Mutating a minibinder against a Rhodococcus restriction endonuclease

The target is a restriction endonuclease from Rhodococcus: MEYITTPEAAERNAAARMRELGYADARVTGRGADGGVDVVSDRAVAQVKQESYQTGRPALQRLYGARGEDRSRDLLFFSAAGYSRQAVAYAGTVGIALFTYDVLGRIAAANPVGVWSRS

The starting minibinder is: MDKKEEYAILQQELYAILQNGKDLKDIRKLKKRAEQTKDPDDDAFSYQFDRLISAIEEIEAKAEAQ

Predicted starting complex, target first:
Amino acid sequence: MEYITTPEAAERNAAARMRELGYADARVTGRGADGGVDVVSDRAVAQVKQESYQTGRPALQRLYGARGEDRSRDLLFFSAAGYSRQAVAYAGTVGIALFTYDVLGRIAAANPVGVWSRS
Amino acid sequence: MDKKEEYAILQQELYAILQNGKDLKDIRKLKKRAEQTKDPDDDAFSYQFDRLISAIEEIEAKAEAQ
């Protein structure tokens, strides 16, 4: 089992978990930050943050802006350190599924949208 | 020091242990620090500390089996 201790491992883990959630074509983009997202599928896009501090609202705003014109795609975010209260509130307003992950690659939903994505 | 900073420090130390070889003594020391740092009354971070401790315990078990 690969421990999730690097940004690249975190992106691979998120793609694998997204495939389990039903996004069978989820894959790491291979693009830098100016591509806007770390994992893509036909029905979803995601960002992954391997930060030591909580993910704030600005990071979620960047994901929302990076979705592009196809507003039908689901938005997912994966954070190693969790989310600020303001980030959780913003995600609820715009419909972003929030997850945390650990070094074992296990994810947990961090908001109601994320809970429904796992069902 | 607030709980988000304490959590971040513990997580970075875990990364270092995993990246530099899993010395059982260091793993056990980190677990004890995480347990002592956790504030069960802090709803914002109690859950994250539980998940961190759970991950450390699984790593500890694997190291003991070797």

All structures and changes in binding described here are computed predictions, not laboratory measurements.

Problem 1. The starting design is the first incumbent, the best design so far, on which each step builds. What follows from aspartate in place of its Glu5 (helix 1) and phenylalanine in place of its Ala55 (helix 3)?

Solution. Predicted affinity is far lower, and neither mutation is kept. Binder Glu5 has no steady target contact, whereas Ala55 rests against target Leu104. The variant cannot be placed reliably on the target, perhaps because the ring is too bulky, though aspartate may also weaken the helix.

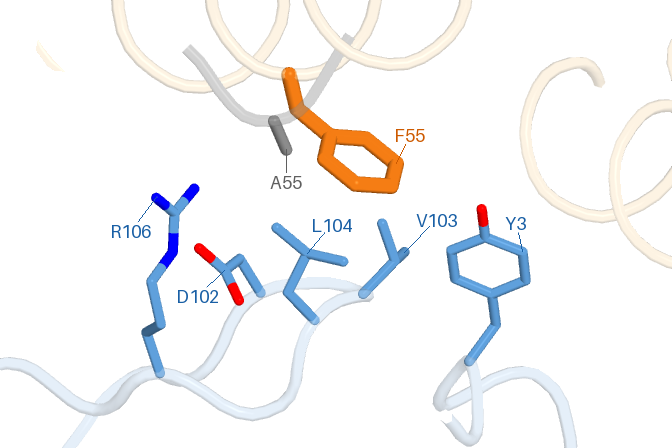
Phenylalanine (orange) in place of binder Ala55 (gray), with target residues including Val103 and Leu104 in blue. The close-ups each come from a single predicted structure, whose polar contacts are dashed; the text counts only contacts that most of the models share.

Problem 2. How does the binder fare with lysine in place of both Gln12 (helix 1) and Gln48 (helix 3)?

Solution. The pair is predicted to be deleterious and is dropped. In the incumbent, Gln12 hydrogen-bonds to target Ser52, and Gln48 grazes target Ala80, Ala81, Gly82 and Thr100. With no dependable model of the new complex, neither lysine can be singled out.

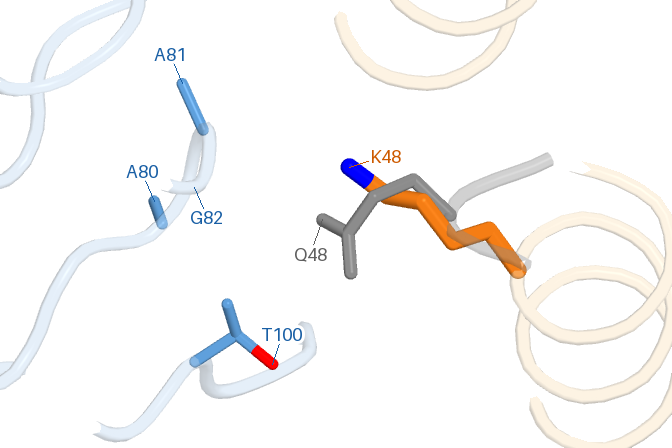
Lysine in place of binder Gln48, with target Ala80, Ala81, Gly82 and Thr100.

Problem 3. What about methionine in place of binder Leu18 (helix 1) and valine in place of Ile59 (helix 3)?

Solution. A much weaker binder is expected, so the incumbent stays. Its Leu18 nestles against target Tyr3, Thr5 and Val103, and its Ile59 shares that tyrosine. The variant's placement is uncertain, but reshaping both side chains plausibly loosens one hydrophobic cluster.

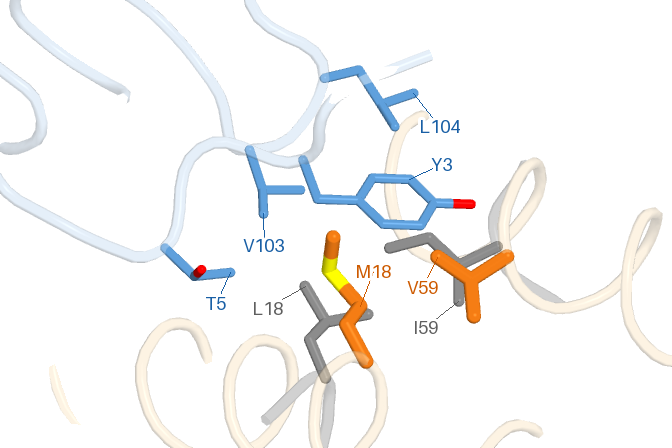
Methionine and valine in place of binder Leu18 and Ile59, with target Tyr3, Thr5 and Val103.

Problem 4. In helix 3, glutamine in place of binder Arg51 accompanies valine in place of Ile59. What happens?

Solution. The step is predicted to be neutral and is not adopted. Arginine's salt bridge to target Asp102 and hydrogen bond to the target's Arg106 backbone give way to a hydrogen bond with target Thr100. Valine still meets target Tyr3. The salt bridge appears dispensable, and valine's tolerance here casts suspicion on the methionine of step 3.

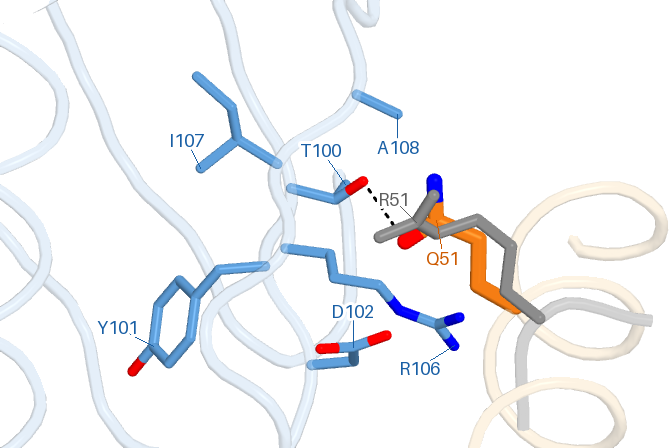
Glutamine in place of binder Arg51, with target Thr100, Asp102 and Arg106.

Problem 5. What results from phenylalanine in place of binder Gln11 (helix 1), lysine in place of Gln48 and valine in place of Ile59?

Solution. The trio is predicted to be strongly deleterious and is discarded. The incumbent's Gln11 only brushes target Glu51, Ser52 and Ala80, and the new contacts cannot be trusted. Lysine 48 recurs from step 2, which is suggestive but not proof.

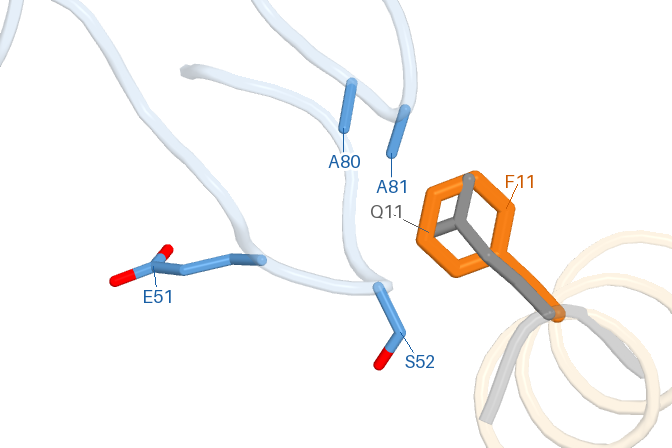
Phenylalanine in place of binder Gln11, with target Glu51, Ser52 and Ala80.

Problem 6. How does asparagine in place of binder Arg51, with glutamine in place of Ala55, compare?

Solution. Predicted affinity is about unchanged, and the incumbent remains. Asparagine makes no lasting contact, while glutamine trades target Leu104 for Asp102 and Val103, hydrogen-bonding to the latter's backbone. Binder Tyr15 and Ser54 lose their hydrogen bonds to target Gln50 and Arg106, so gains and losses may cancel.

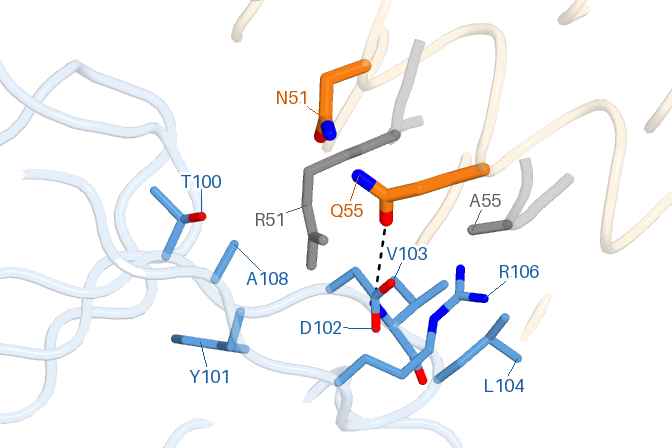
Glutamine and asparagine in place of binder Ala55 and Arg51, with target Asp102, Val103 and Arg106.

Problem 7. Suppose the binder has lysine in place of Ala8 (helix 1) and valine in place of Ile59. What then?

Solution. This is expected to be a weaker binder and is set aside. Binder Ala8 lies against target Ser52 and Tyr53. No reliable complex emerges, but since valine was tolerated in step 4, a long lysine crowding this spot is the likelier cause.

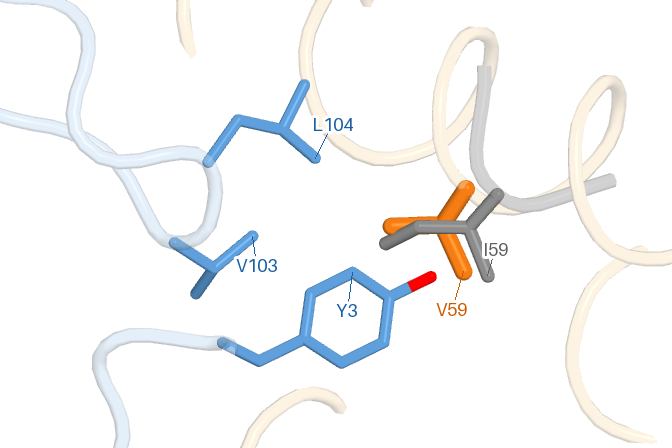
Valine in place of binder Ile59, with target Tyr3, Val103 and Leu104.

Problem 8. What is the effect of phenylalanine in place of binder Gln11, isoleucine in place of Tyr15 (helix 1) and lysine in place of Asp23 (a loop)?

Solution. The combination is predicted to be beneficial and becomes the incumbent. Phenylalanine packs against target Ser52 and Ala80, which glutamine only skimmed. Isoleucine keeps target Thr5 but gives up tyrosine's contacts with Gln50 and Val103. Position 23 makes no steady contact either way. Binder Lys22 gains a hydrogen bond to target Tyr3, and binder Ala55 reaches target Asp102. Burying nonpolar surface may outweigh the lost Gln50 hydrogen bond, though no mutation is isolated.

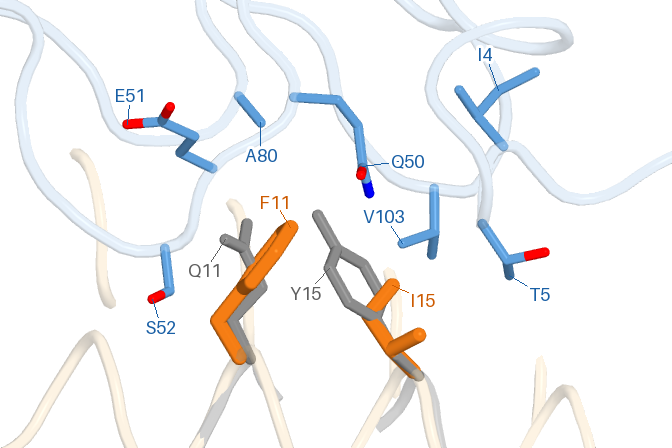
Isoleucine and phenylalanine in place of binder Tyr15 and Gln11, with target Thr5, Gln50, Ser52 and Ala80.

Problem 9. What comes of serine in place of binder Ala8 and lysine in place of Gln48?

Solution. Predicted affinity is much lower, and both are dropped. The incumbent's Ala8 sits on target Ser52 and Tyr53, while its Gln48 lightly touches target Gln54 and Ala81 through Tyr83. The variant has no trustworthy placement; a buried hydroxyl, the added charge or both could be responsible.

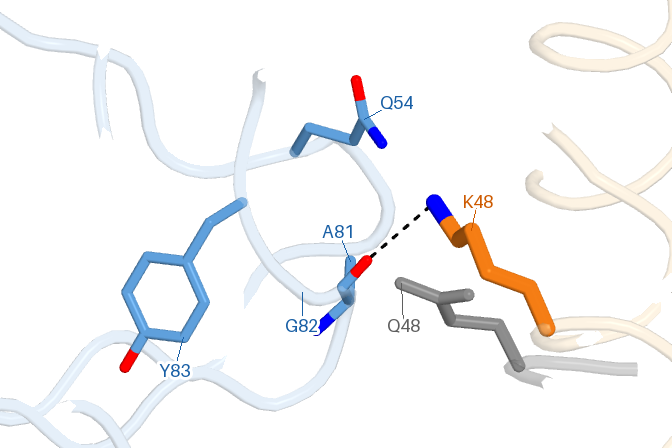
Lysine in place of binder Gln48, with target Gln54, Ala81, Gly82 and Tyr83.

Problem 10. Helix 1 receives aspartate in place of binder Tyr7 and methionine in place of Gln19. How does it fare?

Solution. The step is predicted to be strongly deleterious, leaving the incumbent in place. Its Tyr7 covers target Ala81, and its Gln19 leans on target Thr5. The new contacts are unresolved, but a short, charged aspartate is probably a poor substitute for a ring over a methyl group.

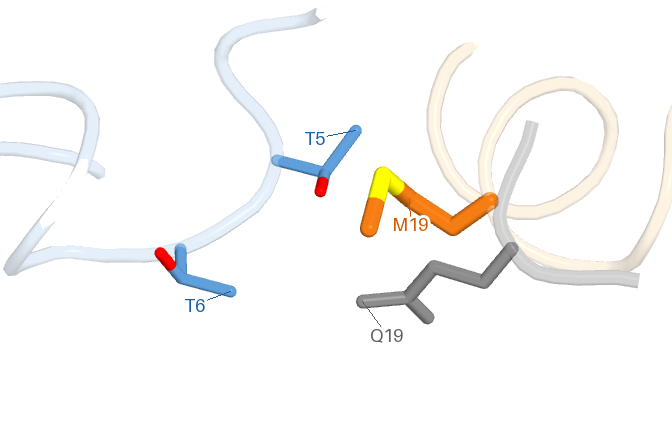
Methionine in place of binder Gln19, overlaid on the incumbent's pose, with target Thr5 and Thr6.

Problem 11. What about methionine in place of binder Arg33 (helix 2) with valine in place of Ile59?

Solution. A stronger binder is expected, and both mutations carry forward. Neither residue at position 33 steadily touches the target, valine meets target Tyr3 as isoleucine did, and binder Lys22 loses its hydrogen bond to that tyrosine. The contacts do not explain the gain.

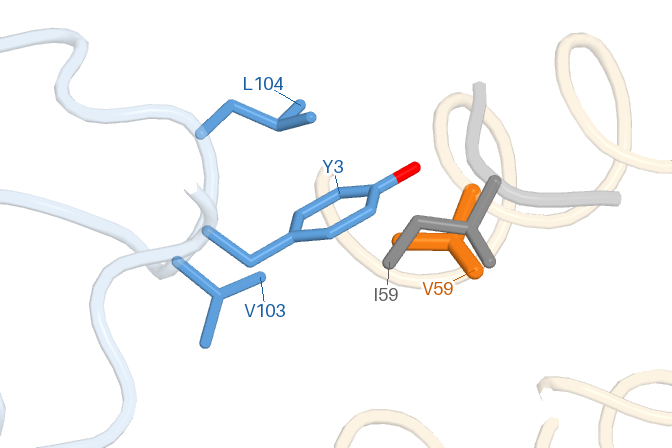
Valine in place of binder Ile59, with target Tyr3, Val103 and Leu104.

Problem 12. What follows from glutamine in place of binder Phe11, tyrosine in place of Ile15 and leucine in place of Gln48?

Solution. Predicted affinity is far lower, so the incumbent stands. Tyrosine recovers its hydrogen bond to target Gln50, but position 11 loses its packing, and leucine touches target Ala81 without glutamine's hydrogen bond to that backbone. Binder Ala8 loses target Tyr53, and binder Arg51 pairs with target Asp102 while nearing the like-charged Arg106. The result fits a preference for phenylalanine at 11 and glutamine at 48, without separating them.

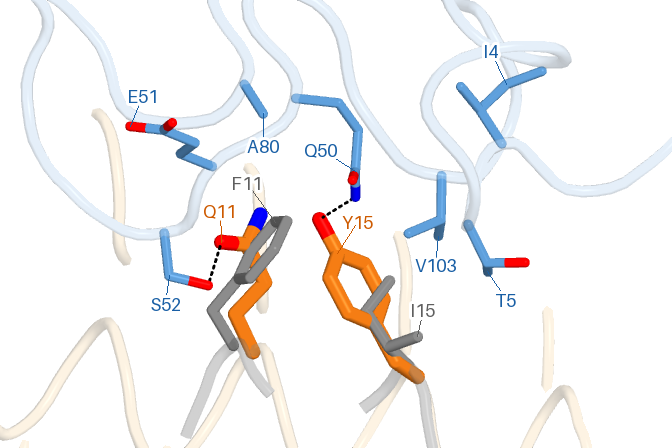
Tyrosine and glutamine in place of binder Ile15 and Phe11, with target Thr5, Gln50, Ser52 and Ala80.

Problem 13. How does the binder respond to glutamate in place of Lys4 (helix 1) and alanine in place of Lys22 (a loop)?

Solution. Predicted affinity is higher, and both join the incumbent. Glutamate keeps lysine's contact with target Tyr53 and adds packing and a backbone hydrogen bond at target Gln54, while alanine relinquishes target Tyr3. A carboxylate accepting a bond from a backbone NH is a plausible source of the gain, though alanine may contribute.

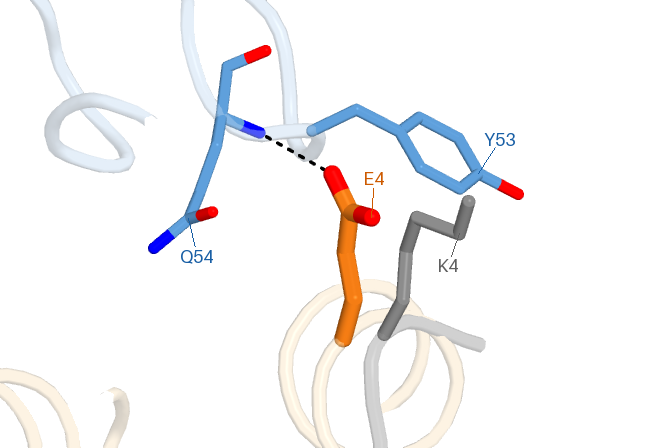
Glutamate in place of binder Lys4, with target Tyr53 and Gln54.

Problem 14. What happens with aspartate in place of binder Glu4 and methionine in place of Arg51?

Solution. The pair is predicted to be deleterious and is not kept. Aspartate holds target Tyr53 but loses target Gln54, as does binder Phe45. Methionine settles on target Thr100, which arginine only grazed. Because position 51 tolerated earlier changes, aspartate's shorter reach seems the likelier explanation.

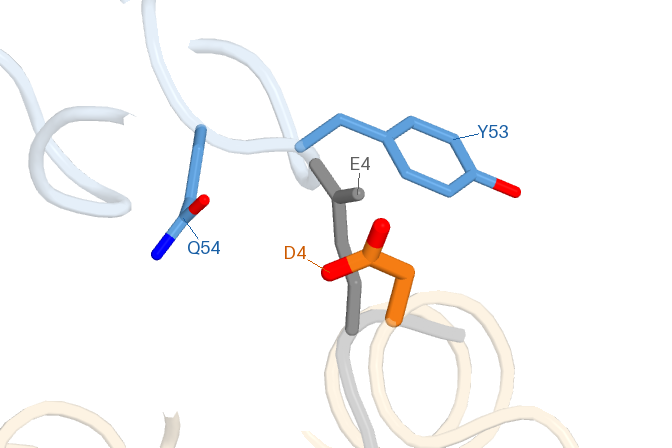
Aspartate in place of binder Glu4, with target Tyr53 and Gln54.

Problem 15. How does leucine in place of binder Ile15, with histidine in place of Gln48, compare?

Solution. The variant is expected to be a weaker binder and is dropped. Leucine preserves the contact with target Thr5. Histidine retains glutamine's hydrogen bond to target Gln54 but not the one to the Ala81 backbone, suggesting that an amide bridging both sites matters.

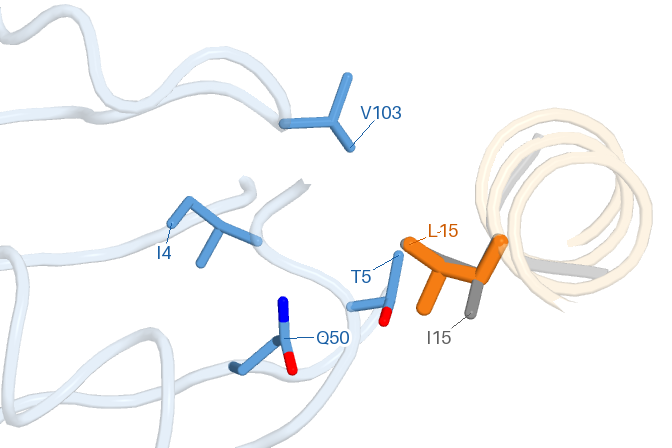
Leucine in place of binder Ile15, with target Ile4, Thr5, Gln50 and Val103.

Problem 16. What results from valine in place of binder Leu18 and aspartate in place of Val59?

Solution. These mutations are predicted to be strongly deleterious, and the incumbent stays. Both original residues press on target Tyr3, with leucine also reaching Thr5 and Val103. The new complex is too uncertain to read, but shortening one side chain and charging the other probably disrupts the hydrophobic cluster.

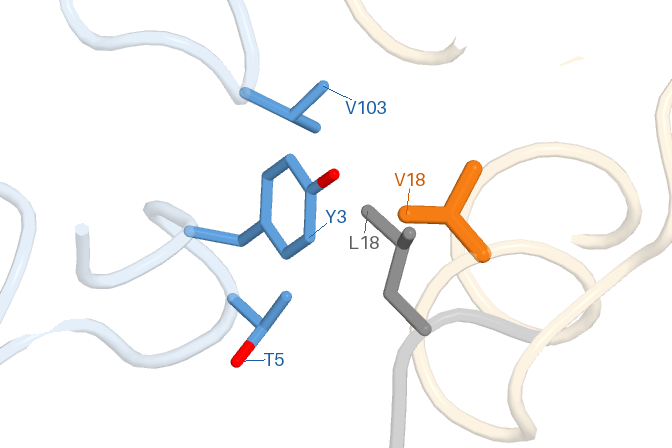
Valine in place of binder Leu18, overlaid on the incumbent's pose, with target Tyr3, Thr5 and Val103.

Problem 17. What about lysine in place of binder Gln12 and glycine in place of Tyr47 (helix 3)?

Solution. The step is predicted to be beneficial, giving a new incumbent. Lysine lies against target Ser52 without glutamine's hydrogen bond, and glycine loses tyrosine's faint contact with target Ala108. Binder Gln48 gains packing against target Ala81. Removing the neighboring ring may let it settle closer, but the contacts offer only a partial explanation.

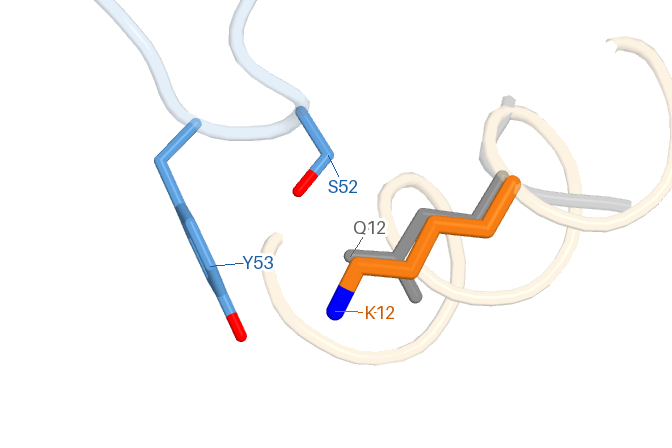
Lysine in place of binder Gln12, with target Ser52 and Tyr53.

Problem 18. Helix 3 takes lysine in place of binder Gln48 and glutamate in place of Lys62. What is the effect?

Solution. Predicted affinity is lower, and neither is adopted. The new lysine keeps the contacts with target Ala81 but loses the hydrogen bond to target Gln54, which binder Phe45 also stops touching. Glutamate leaves target Leu104 and merely skims Met1 and Tyr3. Either loss could account for the decline.

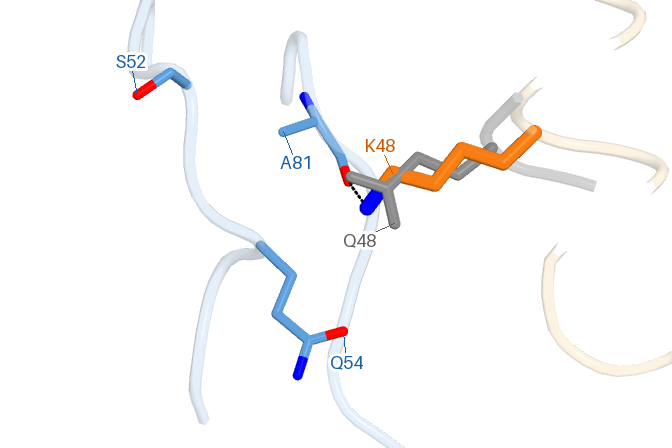
Lysine in place of binder Gln48, with target Ser52, Gln54 and Ala81.

The best design overall comes from step 17 and is expected to be a much stronger binder than the start, with a confidently modelled interface. It carries Glu4, Phe11, Lys12, Ile15, Ala22, Lys23, Met33, Gly47 and Val59.

Its sequence is: MDKEEEYAILFKELIAILQNGAKLKDIRKLKKMAEQTKDPDDDAFSGQFDRLISAIEEVEAKAEAQ

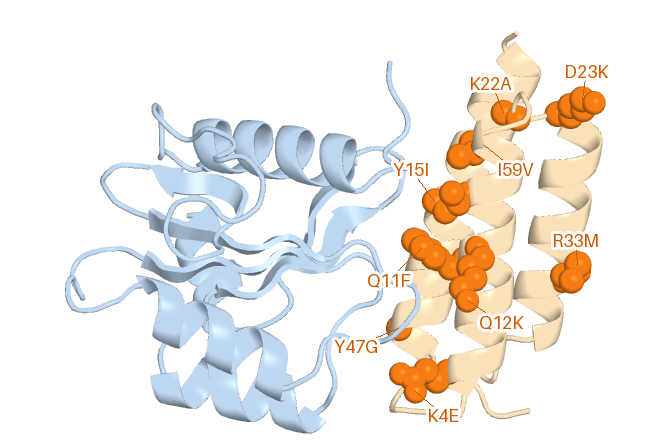
The whole final complex, with the target pale blue, the binder pale orange and side chains that differ from the start as orange spheres.

Against this target, the predictions favor a largely nonpolar face on binder helix 1: Tyr7 on target Ala81, a small Ala8 against target Ser52 and Tyr53, Phe11 on target Ser52 and Ala80, and Ile15 on target Thr5. Around target Tyr3 they favor leucine at binder position 18 and a branched hydrophobic residue at 59. The preferred polar contacts center on target Gln54, with glutamate at binder position 4 reaching its backbone and glutamine at 48 linking it to the target's Ala81 backbone. Binder Glu58 and Lys62 lie along target Leu104, while position 51 appears not to need a salt bridge.

The predictions disfavor aspartate at binder positions 4, 7 and 59, larger residues at 8, a bulky ring at 55, and every replacement tried for Leu18 or Gln48. Since each mutation comes with at least one other, these preferences remain inferences.